# Reading a nanobody interface, mutant by mutant

The target is UPF0235 protein ENK50_12285, from Gammaproteobacteria.

Target sequence: MNGGGSAAWYRWEGDDLLLSLRVQPRASRDGFVAPHGDSYKIRITAPPVEGKANAHLLRFLARAFGVGRRDVTLTSGGNSRNKGVRIHAPRRLPIPVEHP

Starting nanobody, numbered sequentially rather than by an antibody scheme: EVQLVESGGGVVQPGGSLRLSCAASGFTFSRYNMYWYRQAAGIERELIASIMADGATYYVDSVKGRFTISRDNSENTMYLQMNSLRAEDTGLYYCAARRGPSSSSSGGSANIYWGQGTLVTVSS

Predicted structure:
């Protein structure tokens, strides 16, 4: 099963990577799962309390993509499991994103 | 035809070690980012480590310090050295590949390539 799902869950706007994520809270560990439909599924340990879950997610992504916290912003889905995130100039691509 | 073939799985005691291999063919290996995913029974497949075409690595916290991802571009092979294995490391391990940041003319939409997996069982 090659080639499924990758273009639907990310795009580039200049140096910014935009991700469409499906977030599972209260997991036993933080981690990247796999593409699911139009989203990439992520697990986080934080409870599903909006401010805490969002802050945890953005910090996790900053560490994984090799950028500072201010380079990762929530673009949509503040109170939703389906979240949009912008990552400015990521230094690493830990999940399968094709470079522009 | 692109192929990714994992090997090296087996049964091992807790605290033991295994080395997984992912042999690749059908693409320019040195230009691809490579990934190890793991799927435990009843759980969705998850990323555990990645190594970029330029050699940069990423590990999830649960394997950091115990697992080492590496690549040998002359052998078209990626490796995962797994030390201090635990019962929770049991699962089917898949390699995956995606075009890297190369300025080469491997343009167009690139597929994510997946292997078929190799089974690791950690049990006493």
């Amino acid at each position: 099963m090659n080639g499924g799902g990758s273009a639907a869950w990310y795009r580039w706007e200049g140096d910014d990577l935009l991700l469409s994520l499906r977030v599972q809270p209260r997991a036993s560990r933080d981690g990247f799962v796999a593409p699911h439909g139009d989203s990439y599924k992520i697990r986080i340990t934080a409870p599903p309390v909006e401010g805490k879950a969002n802050a945890h997610l953005l910090r996790f992504l900053a560490r994984a993509f090799g950028v500072g916290r201010r380079d990762v912003t929530l673009t949509s889905g503040g109170n939703s499991r389906n979240k949009g995130v912008r990552i400015h100039a990521p230094r690493r691509l830990p999940i399968p994103v094709e470079h522009p | 035809e692109v192929q990714l073939v994992e090997s090296g799985g087996g049964v091992v005691q807790p605290g033991g070690s295994l080395r997984l291999s992912c042999a690749a063919s059908g693409f320019t290996f040195s230009r691809y980012n490579m990934y190890w995913y793991r799927q435990a029974a009843g759980i969705e497949r998850e990323l555990i480590a990645s190594i970029m075409a330029d050699g940069a690595t990423y590990y999830v916290d649960s394997v950091k310090g115990r697992f080492t991802i590496s690549r040998d571009n002359s052998e078209n092979t990626m490796y995962l050295q797994m030390n201090s294995l635990r019962a929770e490391d049991t699962g089917l391990y898949y390699c995956a590949a995606r075009r890297g940041p190369s300025s080469s003319s491997s343009g167009g939409s690139a597929n994510i390539y997946w292997g078929q997996g190799t089974l690791v069982t950690v049990s006493s």

Every structure and every effect on binding described here is a computed prediction, not a measurement.

## 1. Y35F and R98Y

Problem: The binder's Y35, in CDR1, rests on target P94, I95 and P96 and hydrogen-bonds to the I95 backbone. Its R98, in CDR3, hydrogen-bonds to target Y10 and contacts P96. Evaluate Y35F with R98Y: better binder, worse binder, or equivalent?

Solution: A worse binder, by prediction, so the starting design remains the parent sequence. The mutant cannot be placed reliably on the target. Both substitutions remove hydrogen-bonding groups, but this pairing cannot separate their effects.

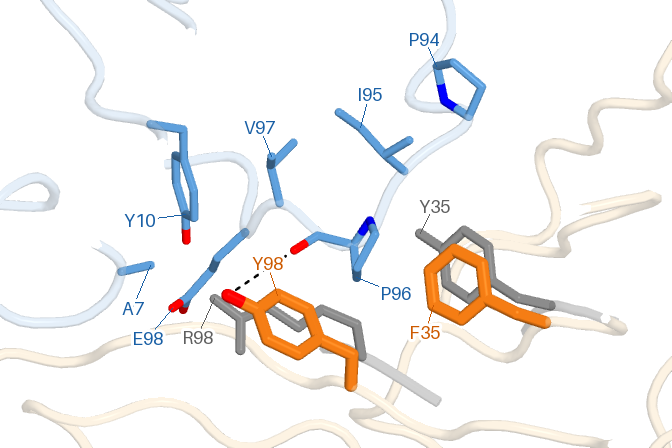
Y35F and R98Y near target Y10 and P94 to E98, with old side chains gray, new ones orange and target residues blue. Each close-up shows one of several predicted models, with close polar atoms joined by dashes; the discussion ignores those that don't recur across predictions.

## 2. I112V

Problem: In CDR3, I112 leans on target P96 and shares a backbone hydrogen bond with target G3. Is I112V harmful or helpful?

Solution: Harmful, the prediction suggests, and it is dropped. The binding geometry becomes uncertain. Valine keeps isoleucine's branching but is one carbon smaller, so it may cover the proline ring less well.

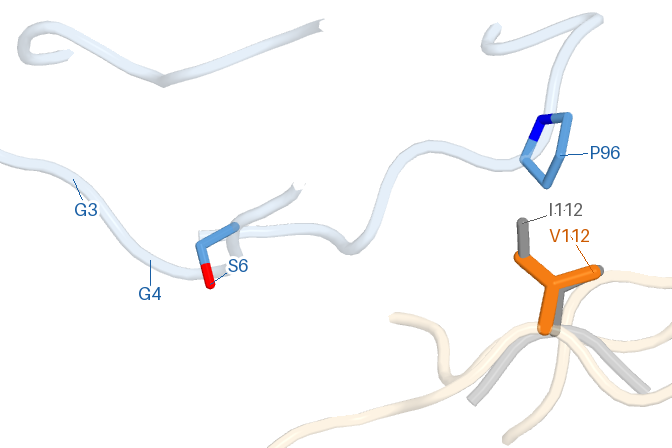
I112V beside target G3, G4, S6 and P96.

## 3. I112Q

Problem: Glutamine offers a polar alternative to the binder isoleucine that meets target P96. If I112Q went into the binder, would the complex be more or less stable?

Solution: Less stable, as modelled, so I112 stays. No dependable arrangement emerges, but an amide is plausibly a poor replacement for hydrocarbon against a proline ring, which offers it no hydrogen bond.

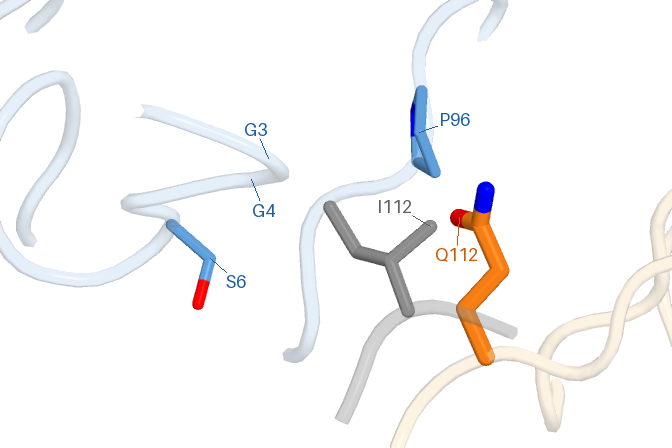
I112Q with target G3, G4, S6 and P96.

## 4. R98Y

Problem: This mutant keeps binder Y35 and replaces only the arginine that reaches target Y10 and P96. Is binding gained or reduced with R98Y?

Solution: Predicted binding is reduced, and the parent sequence stands. R98Y is therefore unfavorable even without Y35F. Its contacts are uncertain, though a broad, rigid ring may not fit where a flexible arginine can.

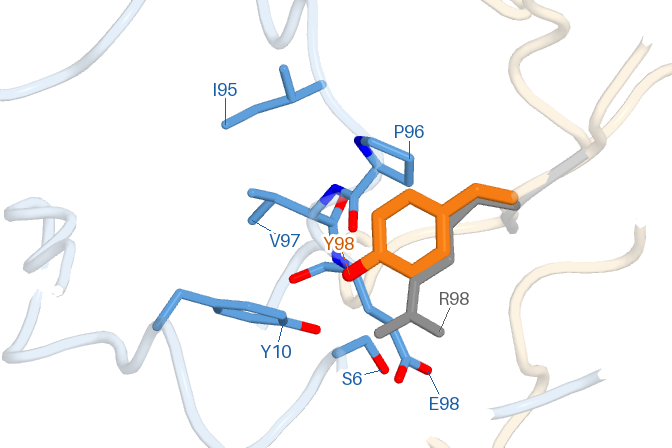
R98Y overlaid on the parent's pose, near target Y10 and I95 to E98.

## 5. G100T

Problem: G100, in CDR3, only grazes target H99. Does the G100T mutant hold on to the target more tightly?

Solution: Seemingly not; its predicted grip loosens, and glycine stays. The mutant has no well-defined placement, and so faint an original contact explains little. Perhaps the loop needs a backbone shape that glycine adopts more easily than branched threonine.

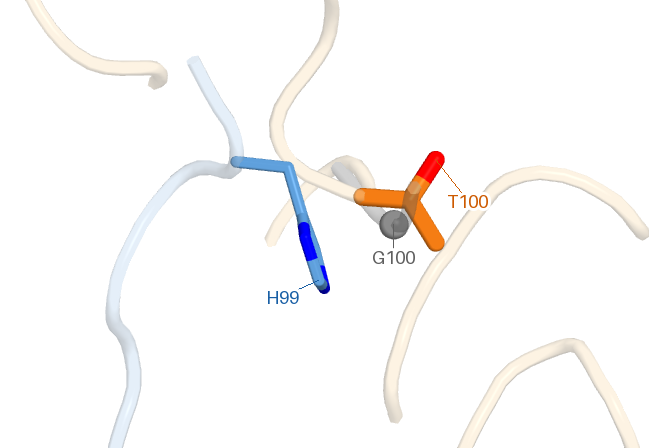
G100T superimposed on the parent's pose, beside target H99.

## 6. A56D

Problem: A56, in CDR2, makes no consistent contact with the target. In your view, does A56D make the binder stick better?

Solution: Yes, it improves predicted binding, and A56D enters the parent sequence. D56 forms a salt bridge with target R92, and binder M52 now lies against that arginine too. The carboxylate probably puts an idle position to work by pairing with a nearby positive charge.

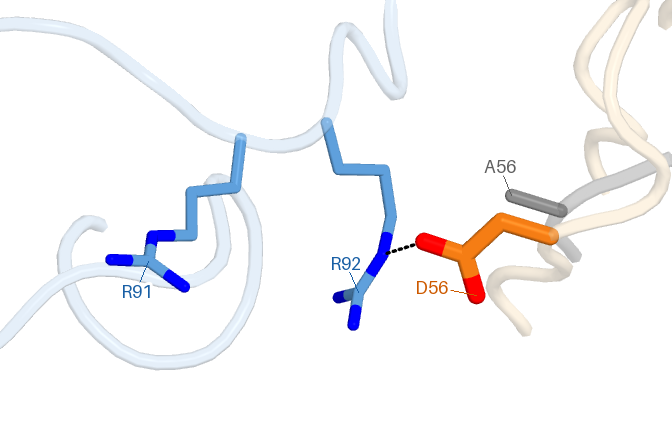
A56D alongside target R91 and R92.

## 7. Y35I

Problem: In the updated parent, binder Y35 covers target P94, I95 and P96 and hydrogen-bonds to the L93 backbone. Evaluate Y35I: better binder, worse binder, or equivalent?

Solution: A far worse binder in the prediction, so tyrosine is retained. No convincing complex emerges. Isoleucine is hydrophobic, but it lacks both the flat ring and the hydroxyl that seem to suit this proline-rich stretch.

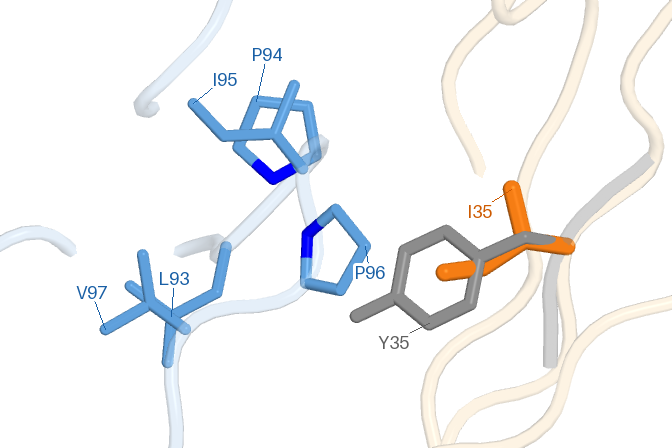
Y35I laid onto the parent's pose, against target L93 to V97.

## 8. R98N

Problem: Binder R98 currently hydrogen-bonds to target Y10 and lies along P96 and E98. Is R98N harmful or helpful?

Solution: Helpful, according to the prediction, and it joins A56D in the parent sequence. N98 touches target P96 and hydrogen-bonds to its backbone, suggesting that a short amide fits well close to the target's main chain. The gain comes despite losses elsewhere: binder Y35 gives up its bond to target L93, while binder S50 and M52 ease off target P94 and R92, respectively.

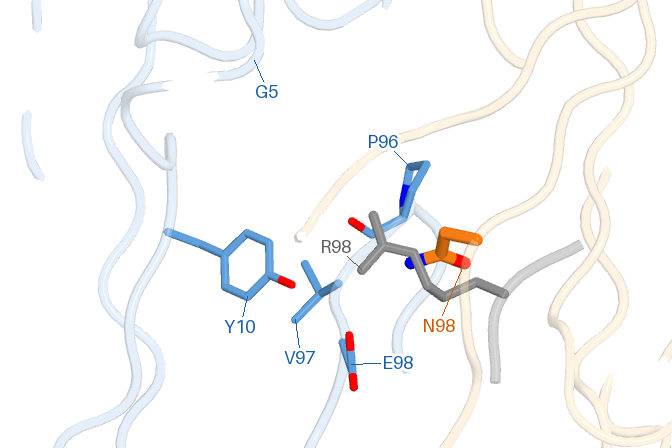
R98N among target Y10, P96, V97 and E98.

## 9. Y58W

Problem: Y58, in CDR2, nestles against target F32, A64, R92 and P94. With Y58W in the binder, would the complex be more or less stable?

Solution: About equally stable, as computed, so the parent keeps Y58. Tryptophan meets the same partners, and binder S62 picks up a contact with target R29. Either aromatic side chain appears able to cover this largely nonpolar patch.

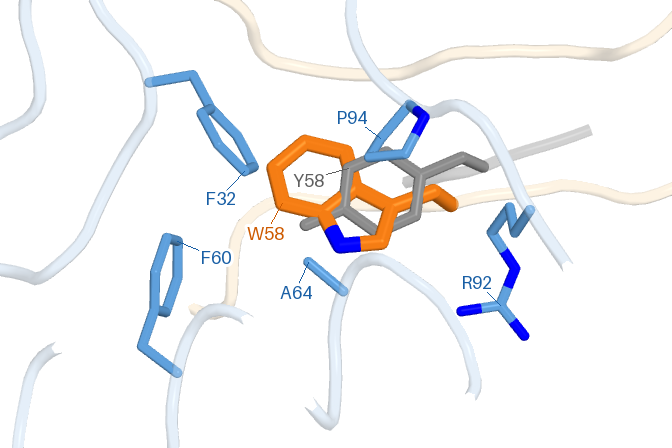
Y58W with target F32, F60, A64, R92 and P94.

## 10. N98Y and S109G

Problem: Binder N98 touches target P96 and bonds to its backbone, while S109, also in CDR3, just brushes target E98. Is binding gained or reduced with N98Y plus S109G?

Solution: Greatly reduced, in the prediction, and neither substitution is kept. The complex is too uncertain to yield contacts. Tyrosine could crowd the interface and glycine could loosen the loop, but this mutant cannot distinguish the two.

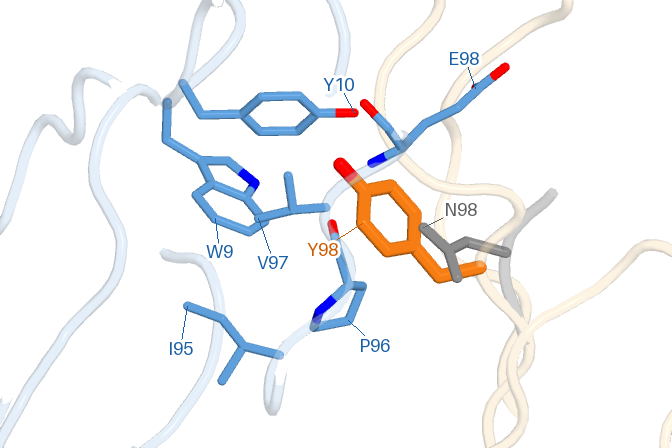
N98Y overlaid on the parent's pose, near target W9, Y10 and I95 to E98.

## 11. N98Y

Problem: Now binder S109 stays, and only the asparagine bonded to the target's P96 backbone changes. Does the N98Y mutant hold on more tightly?

Solution: Seemingly not; its modelled grip loosens sharply, and the parent is unchanged. Again there is no reliable placement. Tyrosine alone is enough for a large loss, and it has now fared worse than both arginine and asparagine here, probably because its ring is hard to accommodate.

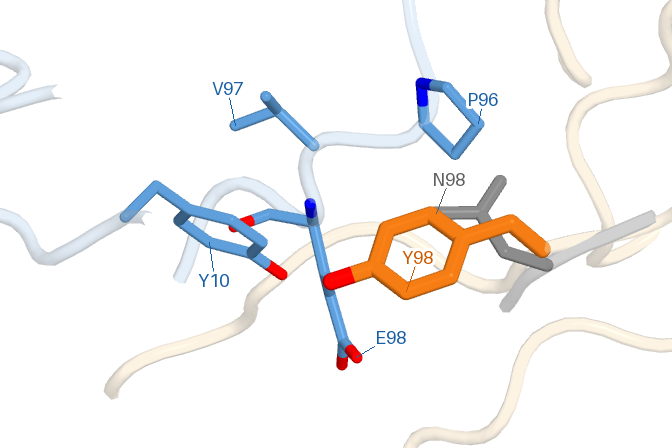
N98Y superimposed on the parent's pose, beside target Y10 and P96 to E98.

## 12. Y35I alongside N98

Problem: In this parent, binder Y35 still rests on target P94, I95 and P96 but lacks its hydrogen bond to the target backbone. Does Y35I make the binder stick better in this setting?

Solution: No, it makes predicted binding far worse, and Y35 stays. The mutant's position on the target is unresolved. With no hydrogen bond to lose this time, the result suggests that the ring's shape and reach matter in themselves.

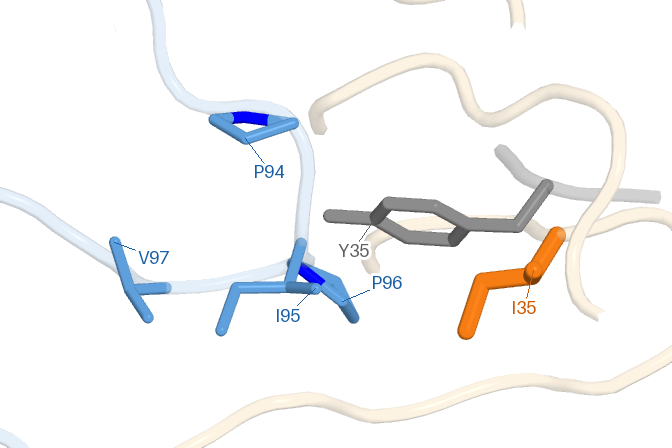
Y35I next to target P94, I95, P96 and V97.

## 13. I112F

Problem: Binder I112 sits against target P96, and phenylalanine is a larger, aromatic alternative. Evaluate I112F: better binder, worse binder, or equivalent?

Solution: A far worse binder, as modelled, and it is set aside. No trustworthy geometry is available. Smaller, polar and larger replacements have all lost ground, which hints that this spot selects for isoleucine's shape as well as its hydrophobicity.

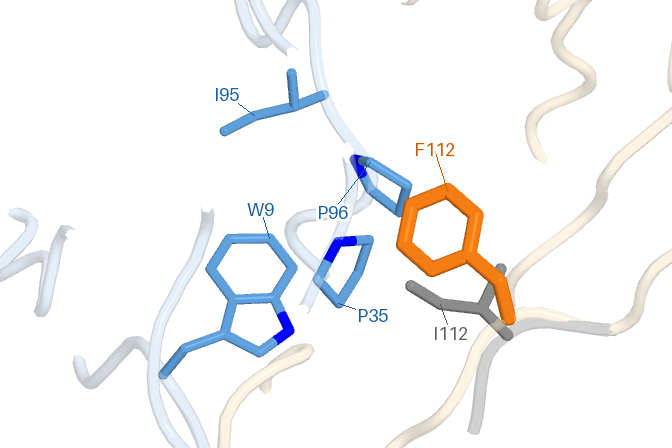
I112F laid onto the parent's pose, among target W9, P35, I95 and P96.

## 14. N98P and S109R

Problem: Binder N98 contacts target P96 and hydrogen-bonds to its backbone, and binder S109 skims target E98. Is N98P with S109R harmful or helpful?

Solution: Very helpful, by prediction, and both enter the parent sequence. P98 presses on target P96 and E98, while R109 only brushes target A7 and A8. Binder Y35 gains hydrogen bonds to the backbone of target L93 and I95, and binder Y37 reaches target P96, although binder Y58 loses touch with target R92.

Proline may stiffen CDR3 in a shape that seats the surrounding residues better. Neither substitution is tested alone, however, so the credit belongs to the pair.

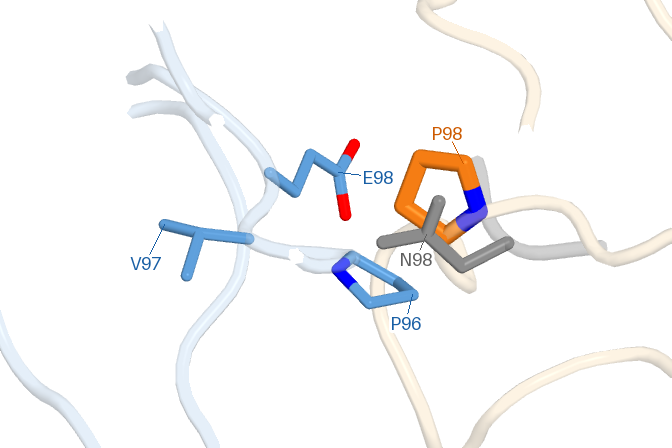
N98P facing target P96, V97 and E98.

## 15. R99H

Problem: R99, in CDR3, makes only marginal contact with target E98. If R99H went into the binder, would the complex be more or less stable?

Solution: About equally stable in the prediction, so R99 remains. The new histidine hydrogen-bonds to target E98. That bond may do little more than replace bonds to water, or offset the loss of arginine's positive charge.

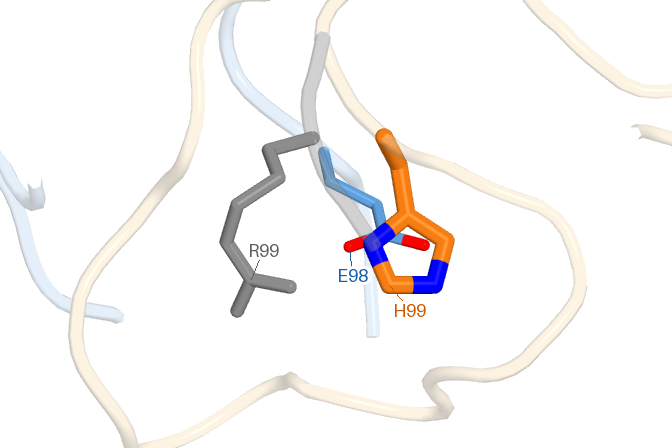
R99H beside target E98.

## 16. P98Y and I112Q

Problem: Binder P98 lies against target P96 and E98, and binder I112 against target P35 and P96. Is binding gained or reduced with P98Y plus I112Q?

Solution: Computed binding is severely reduced, and the parent stands. The mutant finds no clear docking position. Both substitutions plausibly disturb the fit around target P96. Their shares are unknown, though each incoming residue is unfavorable alone in an earlier parent.

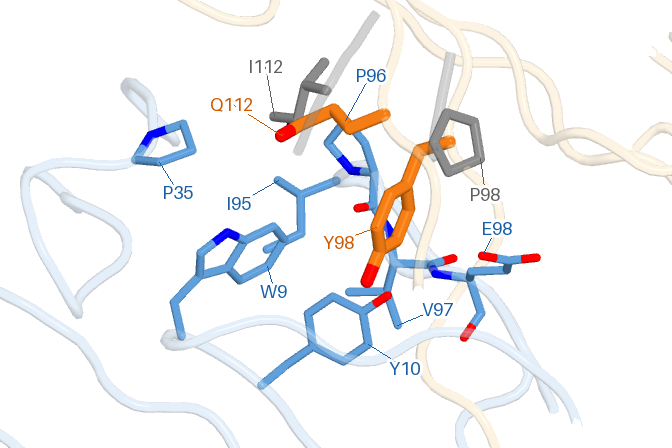
P98Y and I112Q overlaid on the parent's pose, near target W9, Y10, P35 and I95 to E98.

## 17. P101L

Problem: P101, in CDR3, scarcely reaches target E98. Does the P101L mutant hold on to the target more tightly?

Solution: Seemingly not; its predicted grip stays similar, and the parent keeps P101. Leucine finds no lasting partner on the target, so its extra hydrophobic surface probably goes unused.

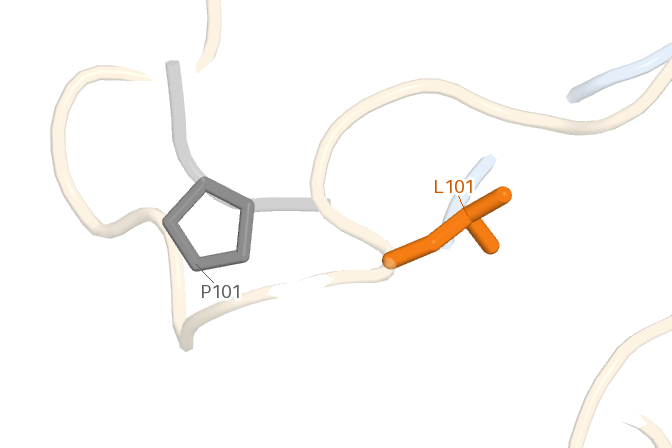
P101L with the parent binder laid onto the mutant's pose and no target residue close enough to draw.

## 18. P98A and G100N

Problem: Binder P98 contacts target P96 and E98, and the backbone of binder G100 hydrogen-bonds to that same glutamate. Would you expect P98A with G100N to make the binder stick better?

Solution: No, the pair makes predicted binding far worse and is dropped. A98 touches target P96 but not E98, and N100 has no persistent contact. Binder Y37 slips off target P96, while binder L47 and Y58 gain contacts with target P94 and R92, respectively. Replacing proline and glycine may reshape the loop and release target E98, though neither substitution can be blamed individually.

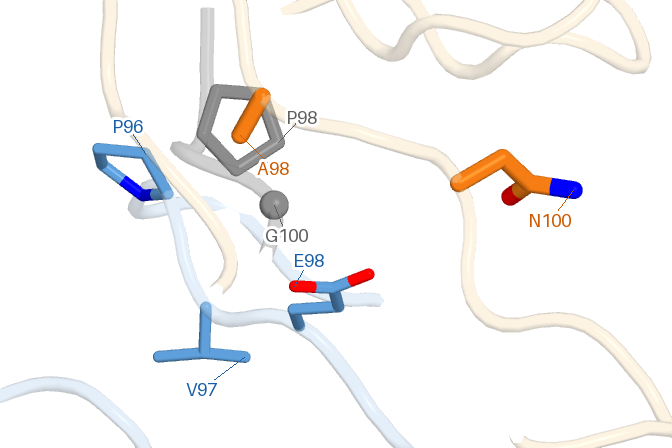
P98A and G100N near target P96, V97 and E98.

## 19. M52R

Problem: M52, in CDR2, lies across target R92 and L93. Evaluate M52R: better binder, worse binder, or equivalent?

Solution: A far worse binder, as computed, so methionine stays. R52 only skims target R91, R92 and L93. Binder D56 loses its salt bridge, and binder Y35 and S50 lose hydrogen bonds to the target backbone at L93 and P94. New contacts from binder L47 to target P94 and binder Y58 to target R92 do not compensate. Repulsion from the target's neighboring arginines is the likely cause.

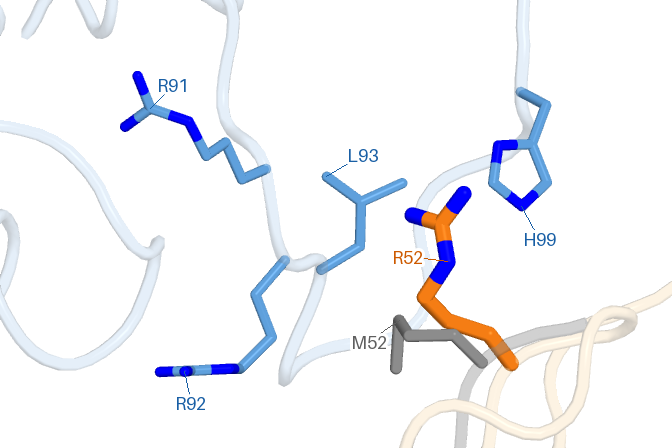
M52R with target R91, R92, L93 and H99.

## What this target wants from a binder

The best design is mutant 14, which differs from the start by A56D, R98P and S109R. It is predicted to bind far better than the starting nanobody, and its interface is modelled with confidence.

Final sequence: EVQLVESGGGVVQPGGSLRLSCAASGFTFSRYNMYWYRQAAGIERELIASIMADGDTYYVDSVKGRFTISRDNSENTMYLQMNSLRAEDTGLYYCAAPRGPSSSSSGGRANIYWGQGTLVTVSS

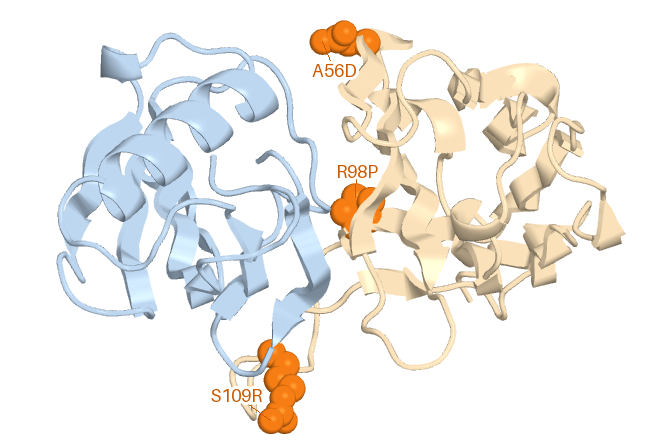
The whole final complex, with the target pale blue, the binder pale orange and the side chains that differ from the start as orange spheres.

Above all, the predictions favor a close fit along the target's R92 to E98 loop. At binder position 35 they favor tyrosine, whose ring covers target P94 to P96 while its hydroxyl can bond to the backbone. Position 112 prefers isoleucine, against target P35 and P96, and position 58 accepts tyrosine or tryptophan. In CDR3, the best combination has compact P98 together with R109, and keeps G100.

Near target R92, the predictions favor an acidic D56 beside an uncharged, hydrophobic M52. The framework also takes part, although no mutant tests it: binder Y37 hydrogen-bonds to target Y40, binder L47 pairs backbones with target F32, and binder E44 and E46 form salt bridges with target K41 and R43.

The predictions are indifferent to the substitutions tried at binder positions 99 and 101. They argue against isoleucine at 35, arginine at 52, tyrosine at 98, threonine at 100, the P98A and G100N pair, and smaller, polar or aromatic replacements for I112.